# Fitting a nanobody to a RelE/ParE family toxin

A surface that mixes oily side chains with acidic ones asks two things of a binder: cover the hydrocarbon, and accommodate carboxylates that are costly to pull out of water. That is the problem posed by this site on a type II toxin-antitoxin system RelE/ParE family toxin from Spartobacteria.

Target sequence: MHVELLRGAEADLLEVYVRLEEVRPGLGERFYRTLDAAFERLPNYPEMAPVYRGVYRRLVLRPFGFGIFYAIESDRLMVGAILDLRQDPESIERRLSR

Starting nanobody: QVKLEESGGGLVQAGGSLRLSCAASGRTFSILIMGWFRQTPGKERELVAAILWKNGSTHYADSVKGRFTISRDNAKSTVYLQMNSLKPEDTAVYYCAALEFRLGFSYWGPGTQVTVSS

The two are predicted to dock like this:
């Protein structure tokens, strides 16, 4: 089982990384290391995060407050979004509905 | 297994322009993001601009928005940074970097000096 980023999640990764680097140099790198550690764990425990909505499960990244939204499909973990959980819930739902 | 090589740096007067290039070779199909970072002595390097390799979406640091443009030529595996309206505070070593999924920004060029004189 392996982790795959869908196109929306790839764009999210860039957006989050850039935003954090603008807050402080090196913060985007710390975010990336936290994200990568989660991607290391998820294939071993694919159902560790609770179902959030429909097919999506939401893994919360501490201390950043971002959610990894993923679905399990055959032997893949499909990451559809990486979103700031402090934003408006309607914005999150629009991303998850396409 | 990705190698990056920058070019185009140099000395330029304030208000001038430079175009930096970064040629990527090796397993370039695995690149997710290409970025330009810069570093001045005594400070941490900072992200200047980044581009998603496949679809061309771009992002810029606030300090360079409207002045710098990142672009790519996937056929040549090359990214460019067009730097206009240069200021003395843009003086730095500029590094090209590539992000591969799961490896982060693991590939870095040796850097190219940009010096902006008043």
């Amino acid at each position: 089982m392996h982790v795959e980023l869908l196109r929306g999640a790839e764009a999210d990764l860039l957006e989050v990384y850039v935003r954090l680097e603008e807050v402080r140099p090196g913060l985007g790198e710390r975010f990336y290391r936290t994200l990568d550690a989660a991607f290391e764990r998820l294939p071993n425990y694919p159902e560790m995060a609770p179902v959030y909505r429909g097919v999506y499960r939401r893994l919360v990244l501490r201390p950043f407050g971002f959610g990894i939204f993923y679905a399990i499909e055959s032997d893949r973990l499909m990451v559809g979004a990486i979103l700031d959980l402090r934003q408006d819930p309607e914005s999150i739902e629009r991303r998850l509905s396409r | 297994q990705v190698k990056l090589e920058e070019s185009g740096g140099g000395l330029v007067q304030a208000g001038g322009s430079l175009r930096l290039s970064c040629a990527a070779s090796g397993r370039t199909f695995s690149i997710l993001i290409m970025g330009w970072f810069r570093q001045t002595p005594g400070k941490e390097r900072e992200l200047v601009a980044a581009i998603l390799w496949k679809n061309g979406s771009t992002h810029y640091a606030d300090s360079v928005k409207g002045r710098f443009t990142i672009s790519r030529d996937n056929a040549k595996s090359t990214v460019y940074l067009q730097m206009n309206s240069l200021k003395p505070e843009d003086t730095a070593v500029y590094y090209c970097a590539a992000l591969e999924f799961r490896l982060g920004f693991s590939y870095w060029g040796p850097g190219t000096q940009v010096t902006v004189s008043s």

Residues are numbered sequentially along each chain, not by an antibody scheme. All structures and shifts in binding here are predictions, not measurements.

At the start, the binder's CDR1 and CDR2 loops lie against the helix bearing the target's E10, A11 and L14. CDR3 reaches the target's strand residues V3 and L5, along with Y17 and a helix bearing Y32, D36 and F39.

## The CDR3 loop and its CDR2 neighbors

The first design pairs L52I in CDR2 with R102E in CDR3, and the predicted effect on binding is strongly negative. The binder's L52 originally rests against the target's E10, A11 and L14, while R102 forms salt bridges with the target's D36 and E40. Now the complex cannot be modelled reliably. Placing glutamate beside those acids is a plausible cause, though the isoleucine may contribute.

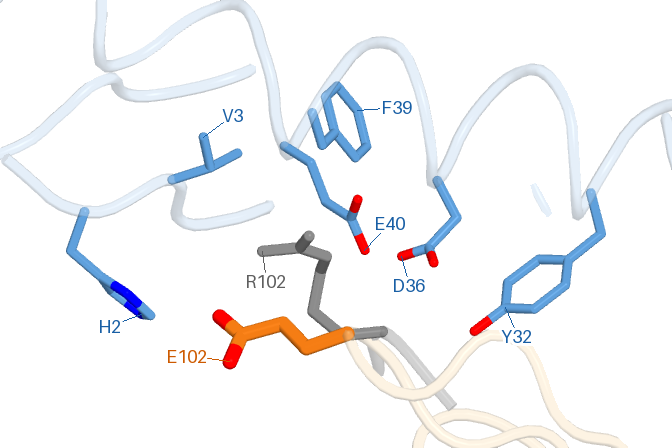
R102E near the target's Y32, D36, F39 and E40, with the old side chain gray, the new one orange and target residues blue. These views use one predicted model apiece and draw its polar contacts as dashes; the discussion ignores those that don't recur across predictions.

Carrying F101S, the binder is predicted to bind far less well than the starting design. Its phenylalanine nestles among the target's V3, L5 and F39, and with serine no dependable arrangement emerges. A small, polar side chain probably leaves this oily patch uncovered.

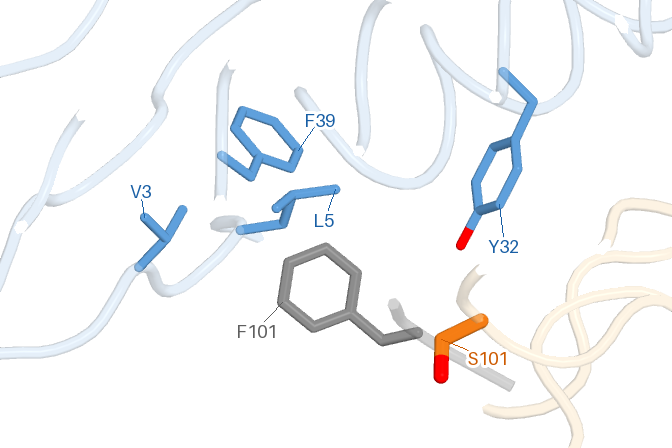
F101S with the target's V3, L5, Y32 and F39.

With N55G and R102G, the binder is expected to grip the target better. Position 55, in CDR2, makes no lasting contact either way. G102 gives up the salt bridges and the contact with the target's F39 but keeps a backbone hydrogen bond to Y32, so the arginine is evidently dispensable. Glycine may let either loop bend more comfortably, though the contacts don't explain the gain. Both changes stay, making this the best design so far.

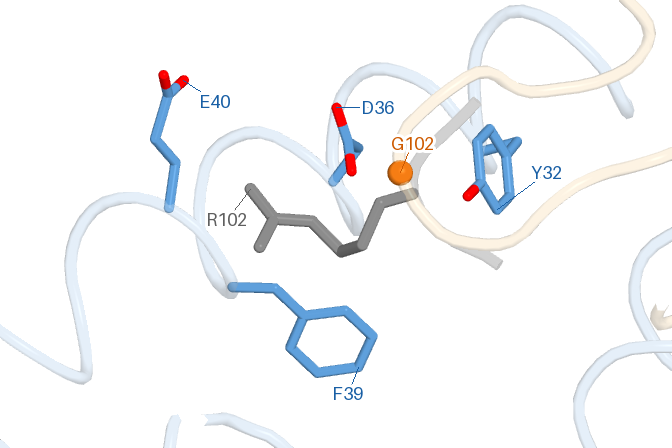
R102G with the target's Y32, D36, F39 and E40.

## The helix face and the residues around Y32

With L52V and the CDR3 change G104A, predicted binding goes down. The shorter valine still meets the target's E10 and L14 but no longer reaches A11. Alanine, like the glycine before it, only grazes the target's Y32, and now also R33 and D36. Contacts elsewhere both form and break, and neither change can be singled out.

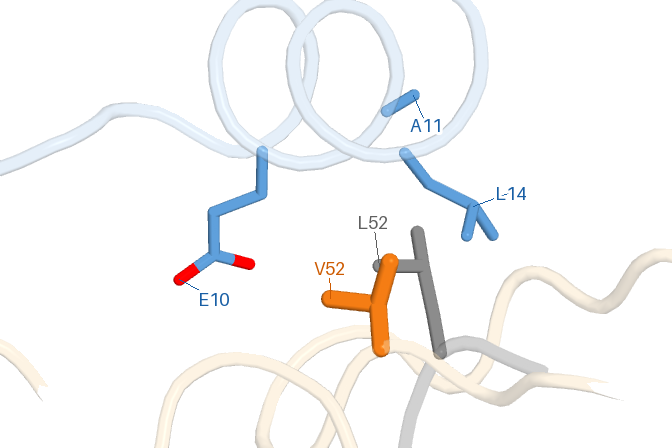
L52V with the target's E10, A11 and L14.

For L32I in CDR1, the computed call is much worse. The binder's leucine lightly touches the target's E10 and L13, and isoleucine is just as loosely placed, by L13 and Y32. The binder's framework also loses contact with the target's E21 and E22. Branching next to the backbone may disturb the loop, but such faint local contacts hardly explain so large a drop.

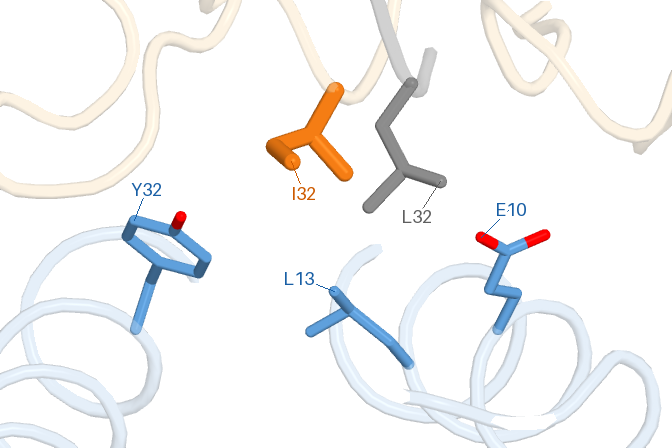
L32I with the target's E10, L13 and Y32.

The computed effect of L99P and F101L, both in CDR3, is about neutral. The binder settles into a different position: residue 99 moves from the target's Y32 to Y17, and residue 101 leaves V3, L5 and F39 for R33. New CDR1 contacts with the target's Y17 and Y32 may compensate. Leucine therefore isn't simply standing in for phenylalanine, and neither change is kept.

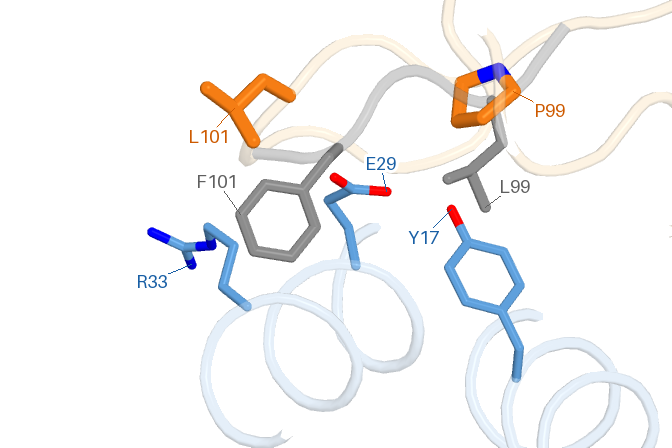
F101L and L99P with the target's Y17, E29 and R33, the old binder overlaid on the new pose.

Carrying L52T, the binder improves in predicted binding over the best design so far. Threonine keeps contact with the target's E10 and L14, gives up A11, and adds a hydrogen bond to E10. Nearby, the binder's A50 now meets the target's L14, and its L32 meets Y32. Threonine is shaped much like the valine tried earlier, which suggests that its hydroxyl matters, although valine came with a second change. T52 is carried forward.

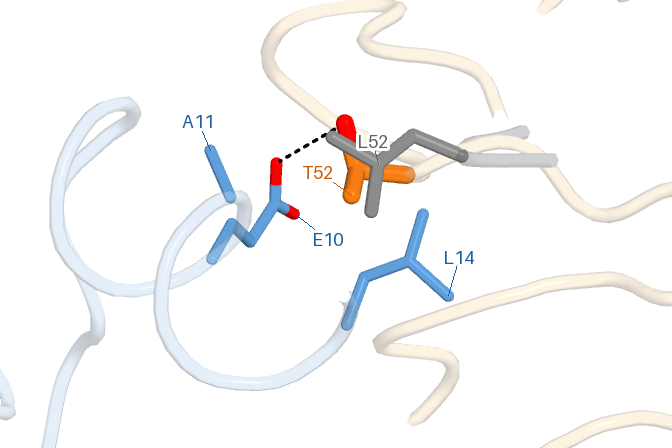
L52T with the target's E10, A11 and L14.

With S57D in CDR2 and L103G in CDR3, the modelled grip is better. Aspartate sits firmly against the target's A11, which serine only brushed. G103 forms a backbone hydrogen bond to the target's D36, where leucine made only glancing contact. Removing the side chain may let the backbone approach that acid, but either change could account for the gain. Both join the best design so far.

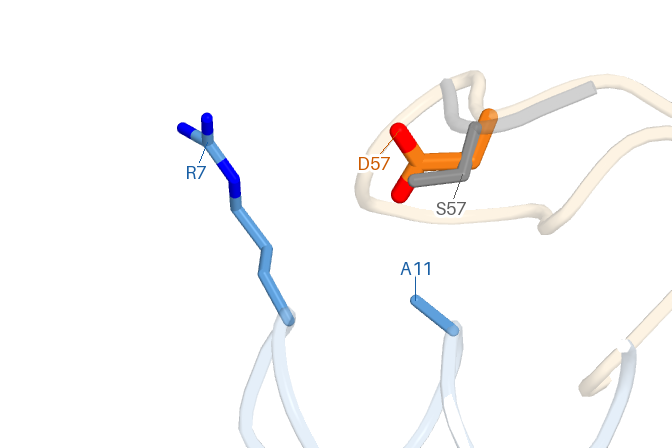
S57D with the target's R7 and A11.

## CDR1 and the strand-side patch

With L32R, predicted binding falls sharply. The binder's leucine by now lies against the target's L13 and Y32, whereas arginine reaches toward L5, and the binder's E100 loses its backbone hydrogen bond to Y32. Taken with the isoleucine result, this suggests that the spot favors leucine's shape as well as its oiliness.

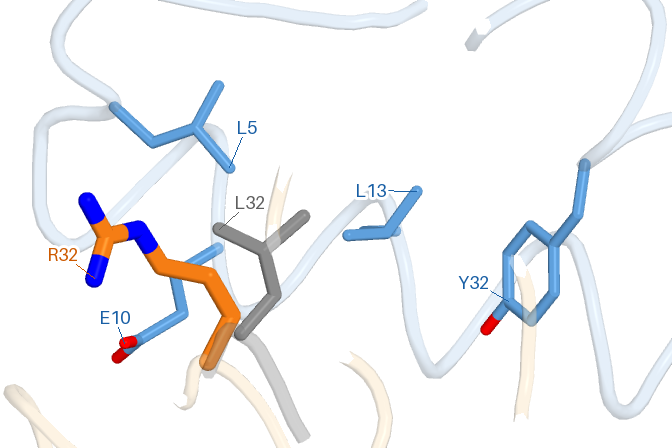
L32R with the target's L5, E10, L13 and Y32.

For L32R together with M34V, the predicted verdict is far worse. Position 34, also in CDR1, has no persistent target contact as either residue. Arginine leaves the target's L13 and Y32 and merely skims V3 and E10, and the binder's W53 loses its backbone hydrogen bond to E10. The valine offers no rescue.

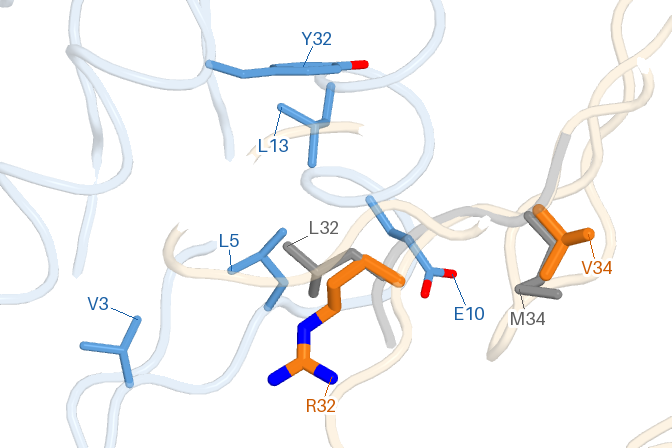
L32R and M34V with the target's V3, L5, E10, L13 and Y32.

The effect of F101E on modelled binding is strongly negative. Glutamate trades close contact with the target's V3, L5 and F39 for faint touches on H2, V3, Y32 and D36. The binder's G103 also loses its hydrogen bond to D36. Like serine, glutamate seems a poor cover for hydrocarbon, and it brings negative charge near a target acid.

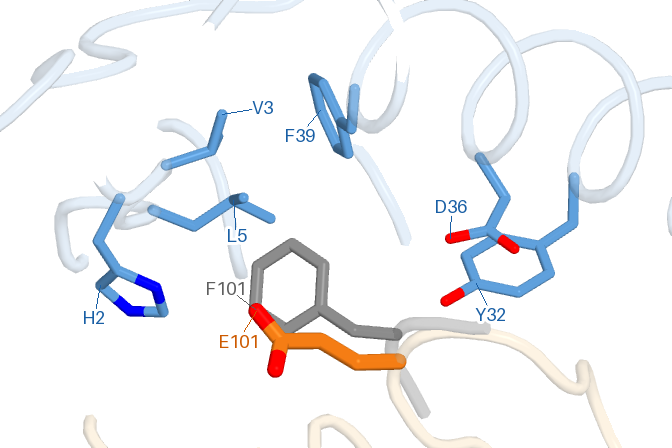
F101E with the target's H2, V3, L5, Y32, D36 and F39.

Carrying F101E and the CDR3 change S106T, the binder is predicted to be severely impaired relative to the best design so far. Glutamate again fails to settle against the target's V3, L5 and F39, while position 106 makes no stable contact before or after. F101E alone is enough for a drop of this kind.

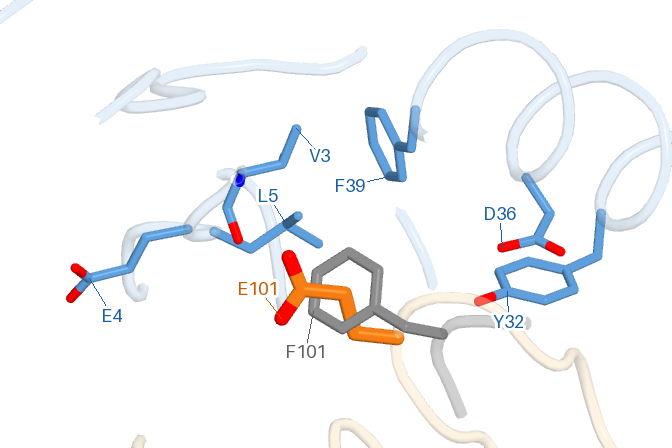
F101E with the target's V3, E4, L5, Y32, D36 and F39.

## Along CDR3, near E29 and Y32

With S106T alone, the binder is expected to grip the target less well. Serine has no regular partner, and threonine only brushes the target's E29. The contacts offer no clear reason for the loss.

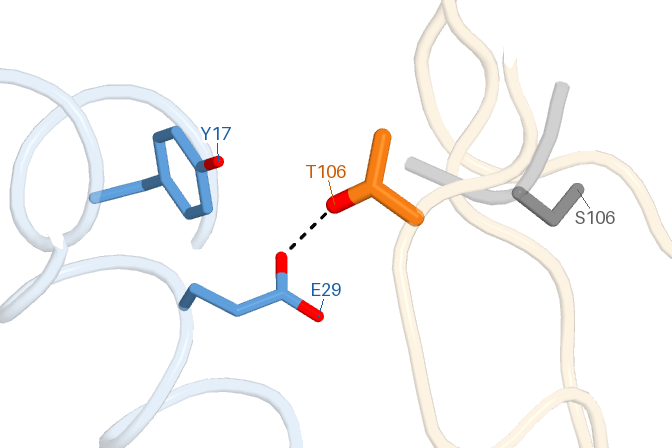
S106T with the target's Y17 and E29.

When L32R and S106T are combined, computed binding drops steeply. Arginine again abandons the target's L13 and Y32, and threonine just skirts E29 and Y32. The binder's F101 loses the target's V3, and its F105 loses Y17. Both changes are unfavorable separately, and the size of this loss resembles that of L32R.

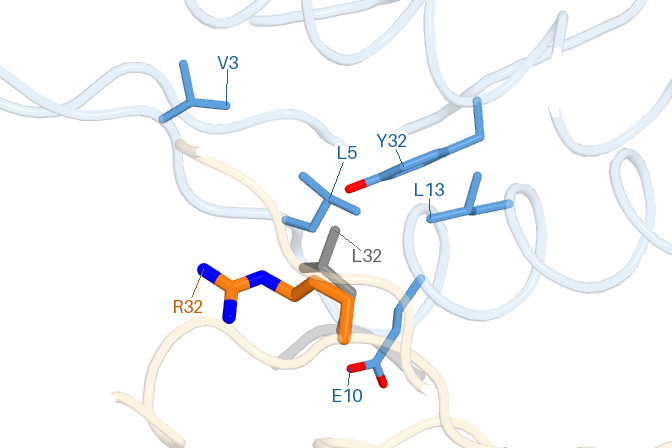
L32R with the target's V3, L5, E10, L13 and Y32.

For E100A with S106T, the predicted call is no real difference. Alanine keeps glutamate's hydrogen bond to the target's Y32, which runs through the backbone. T106 now hydrogen bonds to the target's E29 through both side chain and backbone. Since S106T alone is unfavorable, E100A appears to offset it, perhaps by removing a negative charge from a loop that faces target acids. The pair is not kept.

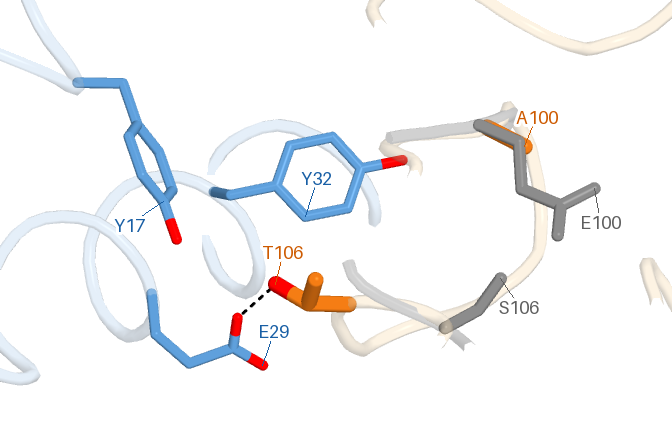
E100A and S106T with the target's Y17, E29 and Y32.

The computed effect of F101V with G104L is a large loss of binding. Valine holds on to the target's V3 but misses L5 and F39. Leucine, for all its added bulk, only grazes the target's Y32 and D36. Valine may be too short to span the patch, though crowding at position 104 could also contribute.

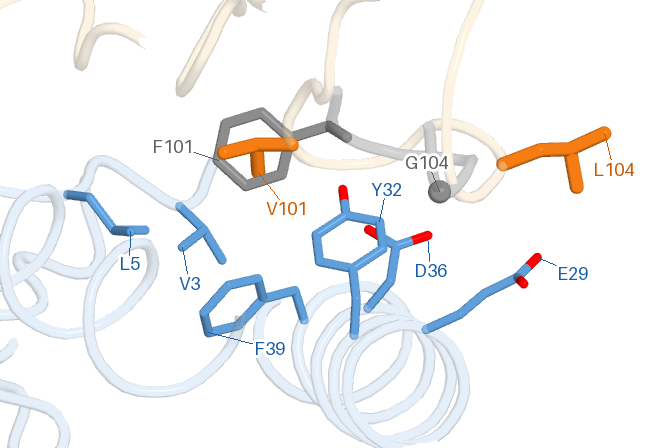
F101V and G104L with the target's V3, L5, E29, Y32, D36 and F39.

## The interface as a whole

The best design overall carries L52T, N55G, S57D, R102G and L103G. It is predicted to bind far better than the starting nanobody, and its interface is modelled with confidence.

Final sequence: QVKLEESGGGLVQAGGSLRLSCAASGRTFSILIMGWFRQTPGKERELVAAITWKGGDTHYADSVKGRFTISRDNAKSTVYLQMNSLKPEDTAVYYCAALEFGGGFSYWGPGTQVTVSS

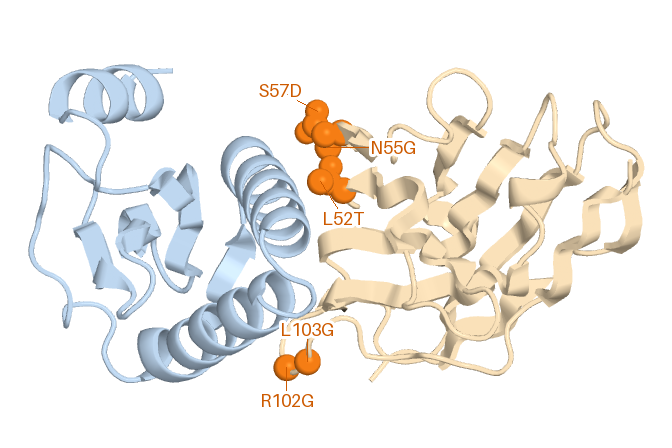
The final complex, with the target pale blue, the binder pale orange and side chains that differ from the start as orange spheres.

The predictions favor a binder that covers the target's oily patches with well-fitted side chains. Phenylalanine at binder position 101 spans the target's V3, L5 and F39, and leucine at 32 fits against L13 and Y32. The binder's I33, L99 and F105 add cover over the target's L13, L14, Y17 and Y32, although these positions are little explored.

At the target's acids, the predictions favor compact hydrogen bond donors. The target's E10 is met by the binder's T52 and the backbone of residues 53 to 55, and D36 by the backbone of G102 and G103, with no need for the original salt bridges. The changes to avoid are small polar or acidic residues at 101, and isoleucine or arginine at 32. Glutamate at 102 and larger residues at 104 also look risky, though they appear only alongside other changes.